# Reshaping a nanobody against FmdE

A lone tyrosine is the only aromatic residue in this site on FmdE, a Terrabacteria protein from the molybdenum formylmethanofuran dehydrogenase operon. The rest is mostly loop, mixing aspartates with aliphatic side chains. The binder is a 124-residue nanobody. All structures and binding effects here are computed, not measured.

Target: MRTFEEDLQAAVAYHGHLCSGMILGVRMARLGLRELGIDEPRNYRDLIVYVEMDRCATDAVGVVTGCTPGRRRLKIIDYGKMAATFVDLASGRAVRVAARGAHFPPEGADLQAFWQELPDTEIFKCQPVQLDIPAEDLPGKPLHTVTCTRCGERVHDRRELVVDGEVLCRACARGAYYNVR

Starting nanobody: DVQLVESGGGLVHPGGSLRLSCAASGRTFSKLAMGWFRQAPGKDREFVAAIARKDDTTYYADSVQGRFTISRDNDKNSVYLQMNSLKPEDTAVYYCAASRVSVNLDKEDRYDYWGRGTQVTVSS

Predicted starting complex, target first:
Amino acid sequence: MRTFEEDLQAAVAYHGHLCSGMILGVRMARLGLRELGIDEPRNYRDLIVYVEMDRCATDAVGVVTGCTPGRRRLKIIDYGKMAATFVDLASGRAVRVAARGAHFPPEGADLQAFWQELPDTEIFKCQPVQLDIPAEDLPGKPLHTVTCTRCGERVHDRRELVVDGEVLCRACARGAYYNVR
Amino acid sequence: DVQLVESGGGLVHPGGSLRLSCAASGRTFSKLAMGWFRQAPGKDREFVAAIARKDDTTYYADSVQGRFTISRDNDKNSVYLQMNSLKPEDTAVYYCAASRVSVNLDKEDRYDYWGRGTQVTVSS
């Protein structure tokens, strides 16, 4: 395990600036790893992380754990919360780490000095959890790929819908987030 | 590839005990979570017990909790199910199964490898 300072430096270098979200994200990830007893997270292929927001802390968790979305080991379930769930696929243990939301640095504060004074138990709660992970969401190559019968685009990992016997992507079945002009 | 062979089934009186064994072929046994399922005639296959591939955490169906014990021996590439206080309702074909991951071990579709099963009959 790298030191807190090494993890923070790496996270800030990746993200581009220091903020409370980066500090909290690094601490949250280190706490989750400690709870699972994972000392070398970047070399541990059985780690999956769910992050409940798409902000600074998400990048910090990714840097500390070595989990990335493209390797299907970092997943965003966007509840807008400063929280993450760390899953060890080898043991089946999972722990959710969530900020209590009890502390806010004053405007202009030295962020590292402010957060340094607070122990993890003042900032976070840890919850042992269980979760259902569909086979198609596990790391690895796509187990299932189909072609949308309407637009011809390929759909991976069971993200298709079957509507009246027709295999469709979500955009063709329910409407896209965009309009073709 | 993994092959699983169950043994130790048989006929036993109610209240008796039986120990099932499942031998796994393959160099990856220590990288597998192991489970036992059972299927009575005319019924769906149901979860009985499982053991995680790391830390040996165990899981049991409510109907067998306290009566059955799952264990593993990685040196012998084997998993065991000790069945005590057997009831007629425990009569079934018992299947050994293996999974690459230790989450959701109570779900049949988690398991990639299955044995052929061994019959257990509990009868007066």

Numbering runs sequentially along each chain, with no antibody scheme. Each mutant is made from, and compared with, the working design, the best one so far. Replacements are always in the nanobody.

1. Lys54 in CDR2 forms a salt bridge with the target's Asp88 and hydrogen-bonds to its Tyr44, while Val101 and Val103 in CDR3 flank its Leu89. Do Lys54→Tyr, Val101→Met and Val103→Tyr together weaken or strengthen the predicted association? They weaken it greatly, leaving no reliable binding geometry. Lost charge and added bulk are both plausible causes.

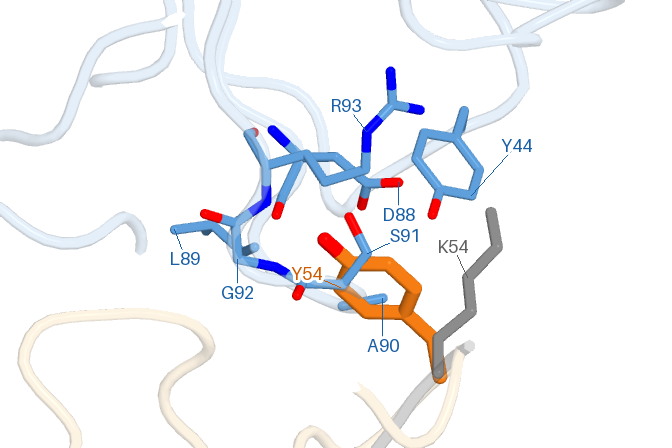
Lys54→Tyr laid onto the earlier pose near Tyr44 and Asp88, with the old side chain gray, the new one orange and target residues blue. Only one of the repeated predictions is pictured each time, with dashes for its possible hydrogen bonds; the description keeps to bonds found in a majority of the models.

2. Val101 rests on the target's Leu89 and Leu138, Ser102 hydrogen-bonds to its backbone at Leu89 and Ala90, and Arg110 does so at Ile133. Does combining Val101→Phe, Ser102→Gln and Arg110→Val reduce predicted binding? Yes, sharply. The complex becomes uncertain, and with three contact residues changed, none can be singled out.

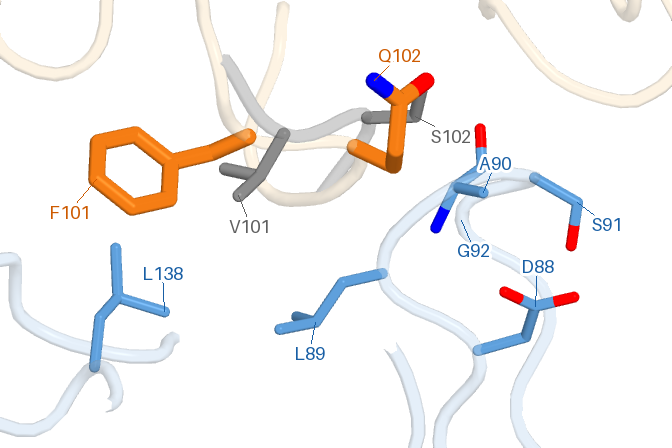
Val101→Phe and Ser102→Gln laid onto the earlier pose beside the target's Leu89, Ala90 and Leu138.

3. Does predicted binding get worse or better with Arg110→Gln alone, at the CDR3 residue that reaches the backbone of the target's Ile133? Much worse, with no dependable placement of the nanobody. Glutamine can donate hydrogen bonds too, but it is shorter and neutral, so arginine's reach or charge probably matters.

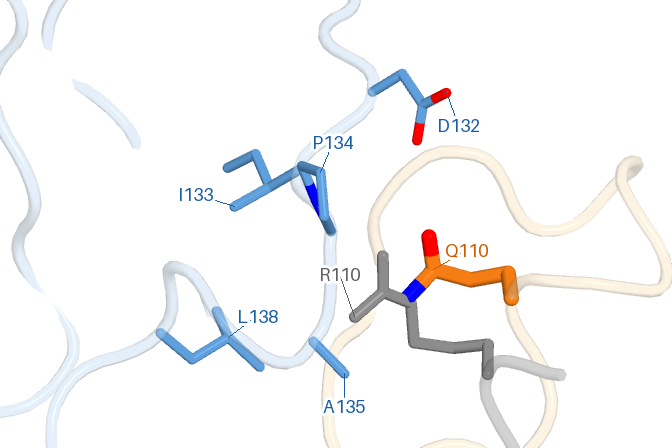
Arg110→Gln near the target's Asp132, Ile133 and Pro134.

4. Val101 lies against the target's Leu89 and Leu138. Does Val101→Leu loosen or tighten the modelled association? It loosens it. Leucine touches the same two residues, so the contacts do not explain the loss, though valine's compact shape may simply fit better.

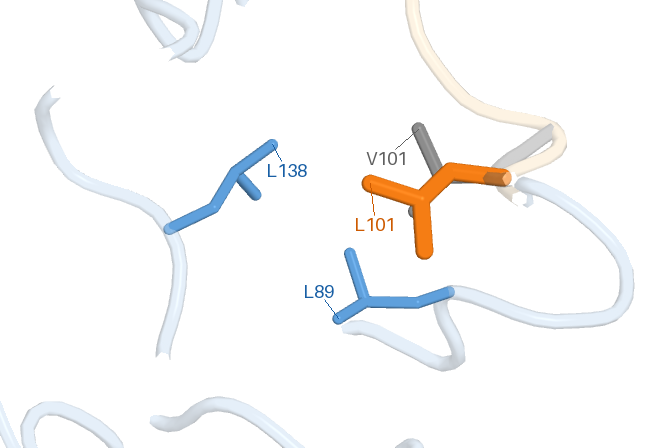
Val101→Leu beside the target's Leu89 and Leu138.

5. Tyr59 grazes the target's Ser91, Val103 sits on its Leu89 and Gly92, and Lys107 pairs with its Asp132. Do Tyr59→Phe, Val103→Gln and Lys107→Asn lower the expected affinity? Yes, by a lot, and no convincing complex emerges. A polar amide in a greasy spot could be responsible, as could the missing salt bridge.

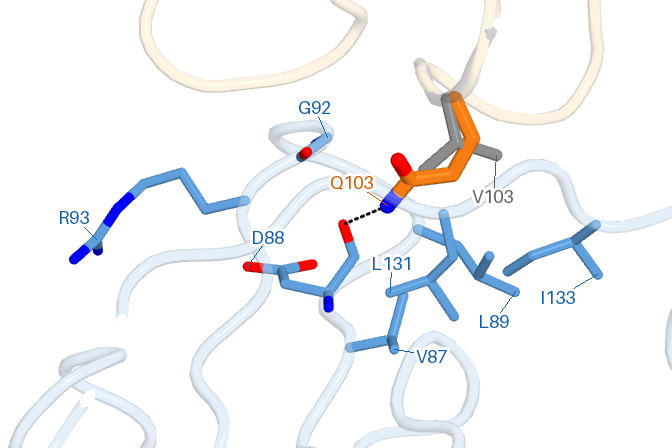
Val103→Gln among the target's Val87, Leu89, Gly92 and Ile133.

6. Ser102 hydrogen-bonds to the target's backbone at Leu89 and Ala90 and lies against its Ser91. Is binding predicted to be worse or better with Ser102→Thr? Far worse, and the nanobody's position becomes doubtful. Threonine keeps the hydroxyl and adds only a methyl group, which suggests there is very little room against this loop.

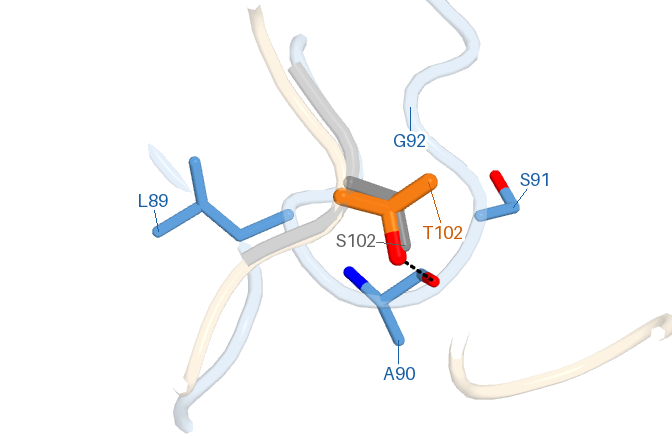
Ser102→Thr against the target's loop from Leu89 to Gly92.

7. Asp55 brushes the target's Ser91 and Arg93, Val101 covers its Leu89 and Leu138, and Ser102 grips its backbone. Do Asp55→Asn, Val101→Thr and Ser102→Asp weaken or strengthen the computed association? They weaken it severely, with no trustworthy arrangement found. Crowding a charge against the backbone at 102 may be costly, as may putting a hydroxyl against the leucines.

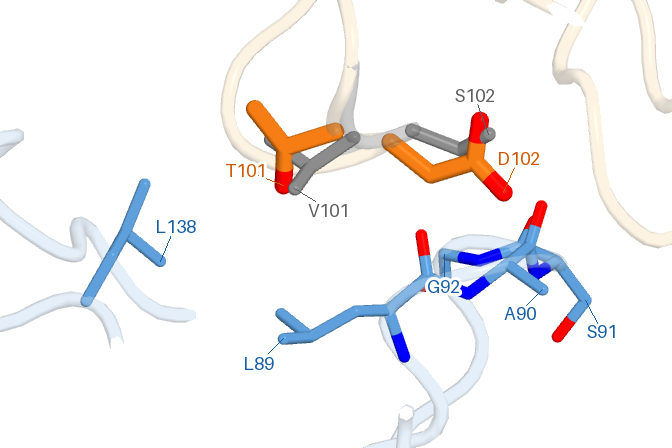
Ser102→Asp and Val101→Thr laid onto the earlier pose near the target's Leu89, Ala90 and Leu138.

8. Asp55 only skims the target, Arg100 has no lasting contact, and Ser102 nestles against the target's Leu89 to Ser91. Do Asp55→Gln, Arg100→Ala and Ser102→Tyr reduce modelled binding? Yes, drastically, and the binding mode is unresolved. A ring where even threonine fares badly is the natural suspect, though this mutant does not isolate it.

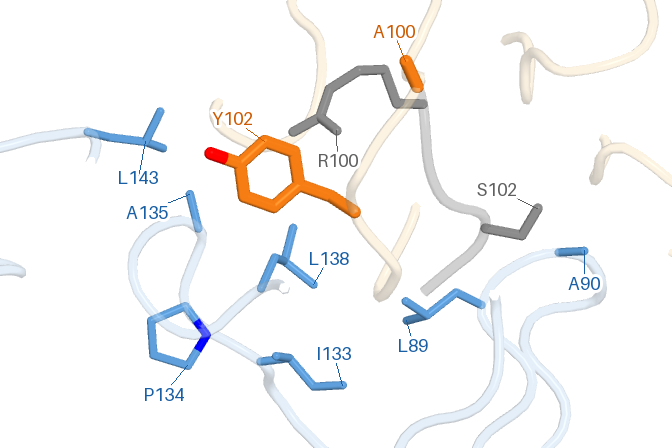
Ser102→Tyr and Arg100→Ala laid onto the earlier pose, with the target's Leu89, Ala90, Ile133 and Leu138.

9. Tyr59 lightly touches the target's Ser91, Val103 contacts its Leu89 and Gly92, and Asp109 has no steady partner. Does predicted binding get worse or better with Tyr59→Gln, Val103→Ile and Asp109→Ser? Better, and all three enter the working design. Ile103 keeps Gly92 and trades Leu89 for the target's Ile133, while Gln59 and Ser109 make no consistent contact. The extra carbon may fill a hydrophobic gap, but the credit belongs to the set.

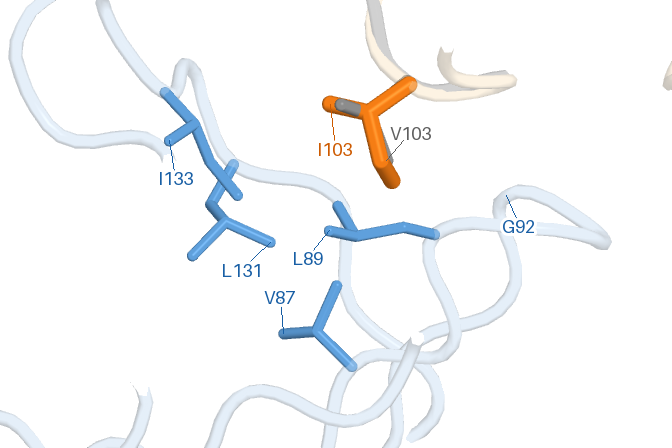
Val103→Ile among the target's Leu89, Gly92 and Ile133.

10. Lys54 engages the target's Tyr44, Asp88 and Ala90. Does Lys54→Asn weaken or strengthen the predicted association? It weakens it. Asparagine gives up all three partners and just leans on the target's Ser91, and added packing of Asn104 and Lys107 on the target's Asp132 does not compensate. The position seems to need a long, positive side chain.

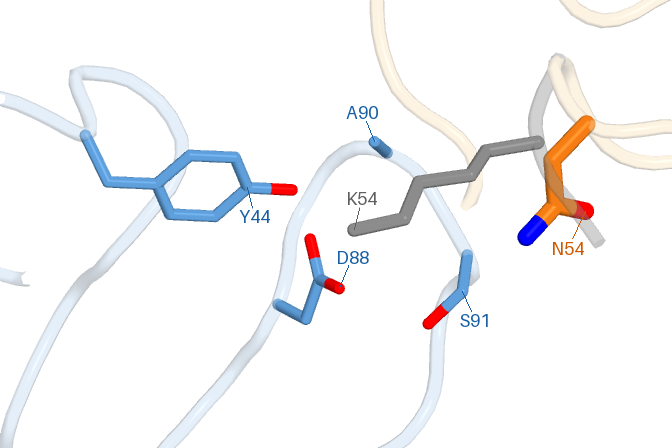
Lys54→Asn near the target's Tyr44, Asp88 and Ser91.

11. Arg53 in CDR2 makes a salt bridge with the target's Asp46 and rests on its Ala90. Does Arg53→Tyr reduce computed binding? No, it increases it, and Tyr53 joins the working design. Tyrosine hydrogen-bonds to Asp46, still covers Ala90 and adds a backbone-to-backbone hydrogen bond with that alanine. A rigid ring with a polar tip may serve both neighbours better than a flexible charged chain.

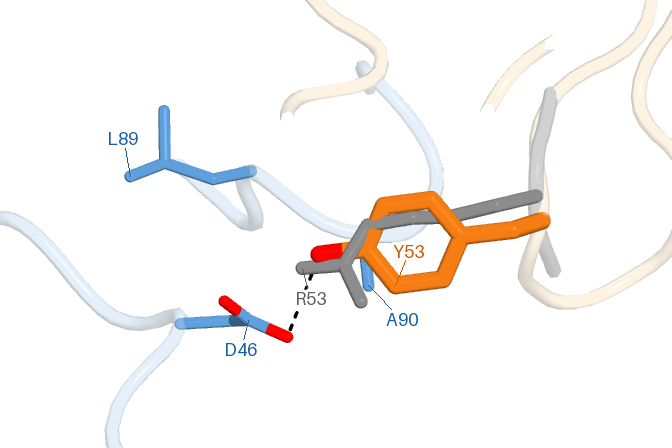
Arg53→Tyr beside the target's Asp46 and Ala90.

12. Tyr53 now hydrogen-bonds to the target's Asp46 and Ala90. Is the expected binding worse or better with Tyr53→His? Worse. Histidine still lies on Ala90 but loses both hydrogen bonds. A ring alone appears insufficient, probably because this one is too short to reach the aspartate.

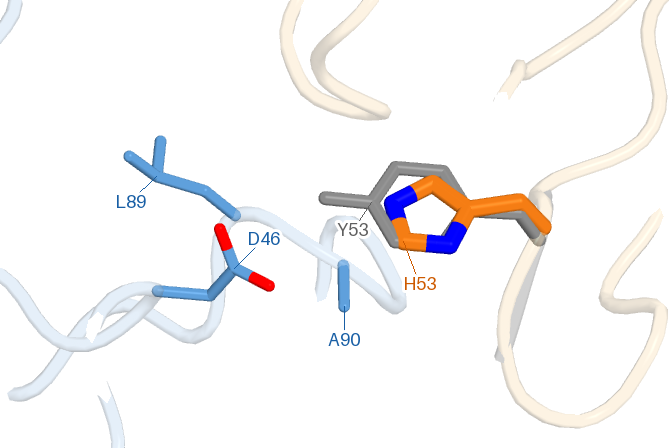
Tyr53→His beside the target's Asp46 and Ala90.

13. Does Tyr53→Gln, at that same link between the target's Asp46 and Ala90, weaken or strengthen the modelled association? It weakens it. Glutamine preserves the packing and backbone bond at Ala90 but misses Asp46. Both histidine and glutamine lack that contact, which points to it as part of tyrosine's advantage over them.

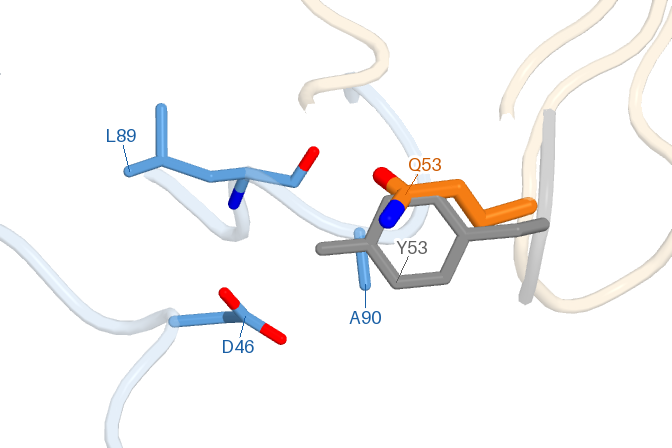
Tyr53→Gln with the target's Asp46, Leu89 and Ala90.

14. Tyr53 bonds to the target's Asp46 and Ala90, Ser102 to its Leu89 and Ala90, and Arg110 to its Ile133. Do Tyr53→Asn, Ser102→Pro and Arg110→Ala cut predicted binding? Yes, heavily, and no credible complex remains. Proline has neither a hydroxyl nor a backbone NH, and the other two replacements shorten hydrogen-bonding side chains, so any of them could contribute.

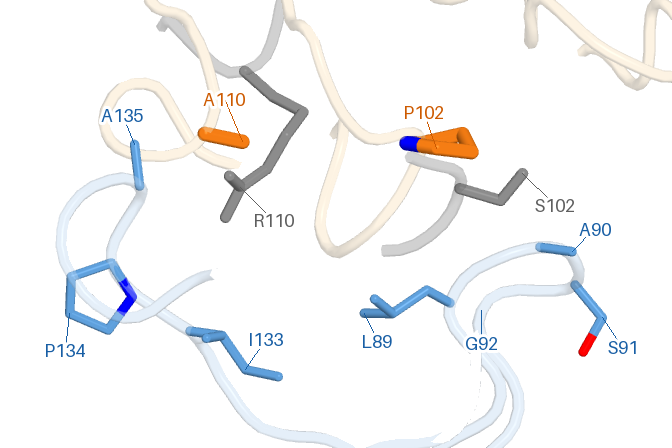
Ser102→Pro and Arg110→Ala near the target's Leu89, Ala90 and Ile133.

15. Asn104 in CDR3 hydrogen-bonds to the target's backbone at both Leu131 and Ile133. Does computed binding get worse or better with Asn104→His? Much worse. Histidine keeps the bond to Leu131 and lies against Asp132, but lets go of Ile133. Asparagine's small amide can donate and accept at once, a geometry the ring probably cannot match.

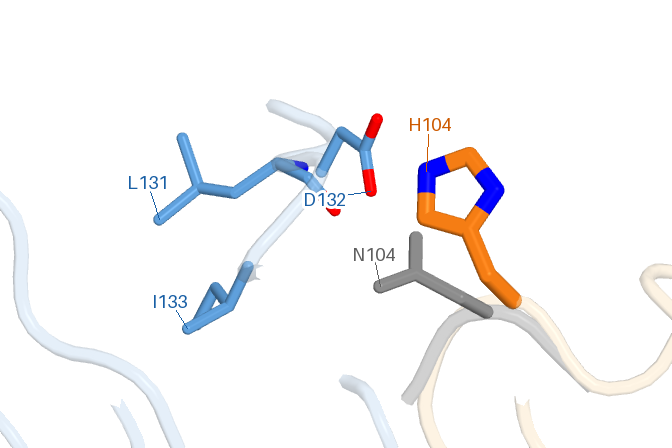
Asn104→His along the target's Leu131, Asp132 and Ile133.

16. Thr57 in CDR2 makes only glancing contact with the target's Ser91. Does Thr57→Ile weaken or strengthen the predicted association? It strengthens it, so Ile57 is carried forward. Isoleucine settles against both Ser91 and the target's Arg93. These are polar residues, but their carbon atoms offer a surface that a larger nonpolar side chain can plausibly cover.

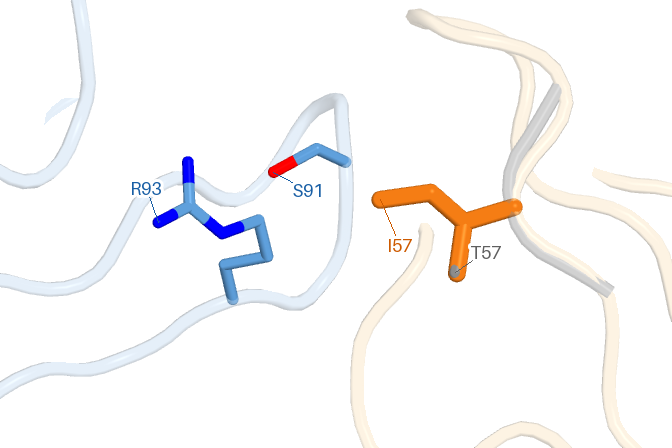
Thr57→Ile beside the target's Ser91 and Arg93.

17. Asn104 bridges the target's Leu131 and Ile133 and touches its Asp132. Does Asn104→Gly reduce modelled binding? Yes, it does. Glycine holds no stable contact, Ile103 shifts from the target's Ile133 to its Val87, and Arg110 gains a salt bridge with Asp132. That rearrangement may soften the loss, but it apparently cannot replace the paired backbone bonds.

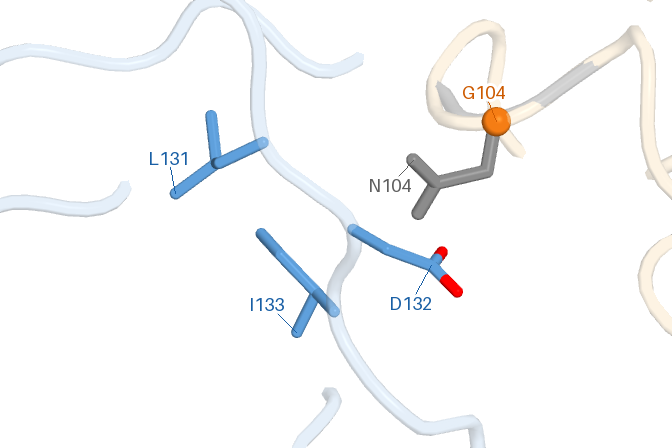
Asn104→Gly by the target's Leu131, Asp132 and Ile133.

18. Ser102 bonds to the target's backbone at Leu89 and Ala90 and fits against its Ala90 and Ser91. Is predicted binding worse or better with Ser102→Val? Far worse, with no well-defined complex. Valine branches like threonine and also lacks the hydroxyl, again consistent with a tight, polar space.

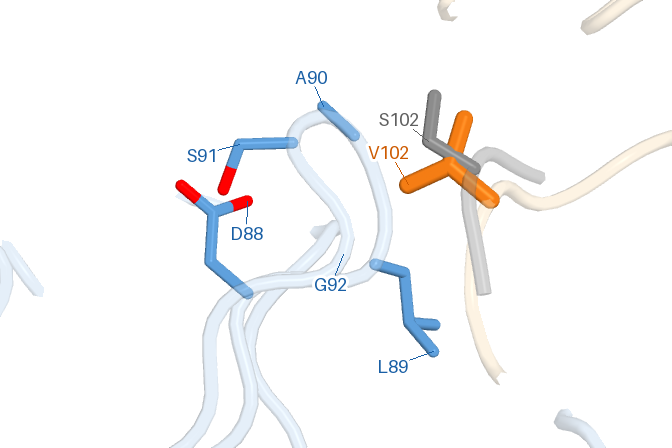
Ser102→Val against the target's Leu89, Ala90 and Ser91.

The best design overall is mutant 16, which carries Arg53→Tyr, Thr57→Ile, Tyr59→Gln, Val103→Ile and Asp109→Ser. It is predicted to bind far better than the starting nanobody, and its interface is modelled with confidence.

Final nanobody: DVQLVESGGGLVHPGGSLRLSCAASGRTFSKLAMGWFRQAPGKDREFVAAIAYKDDITQYADSVQGRFTISRDNDKNSVYLQMNSLKPEDTAVYYCAASRVSINLDKESRYDYWGRGTQVTVSS

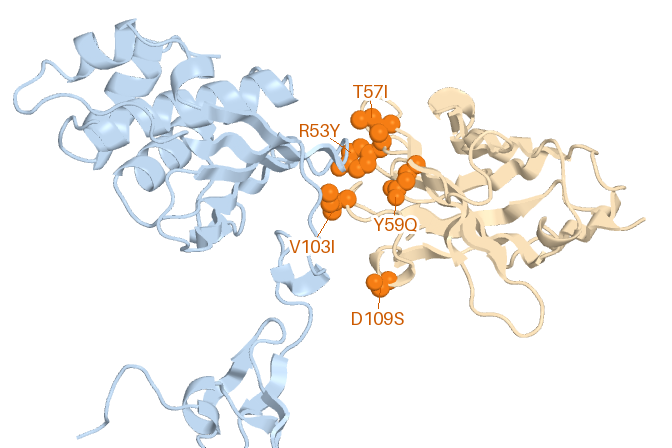
The final complex, with the target pale blue, the nanobody pale orange and side chains that differ from the start as orange spheres.

What does this target want from a binder? The predictions favor hydrogen bonds to two stretches of its backbone. Nanobody position 102 meets Leu89 and Ala90 and calls for a small serine. Position 104 calls for an asparagine spanning Leu131 and Ile133, supported by a long arginine at 110 that also reaches Ile133.

In CDR2, the predictions favor side chains that reach the target's aspartates: lysine at 54 for Asp88 and nearby Tyr44, and tyrosine at 53 for Asp46. Branched hydrophobic residues complete the fit, with valine at 101 on the target's Leu89 and Leu138, and isoleucine at 57 on its Ser91 and Arg93. Isoleucine at 103 contacts Leu89, Gly92 and Ile133 in the final model, though its benefit is seen only alongside two other replacements.

The changes to avoid, by these predictions, are extra bulk at 101 or 102, shorter side chains at 53, 54 or 110, and anything at 104 that gives up either backbone bond.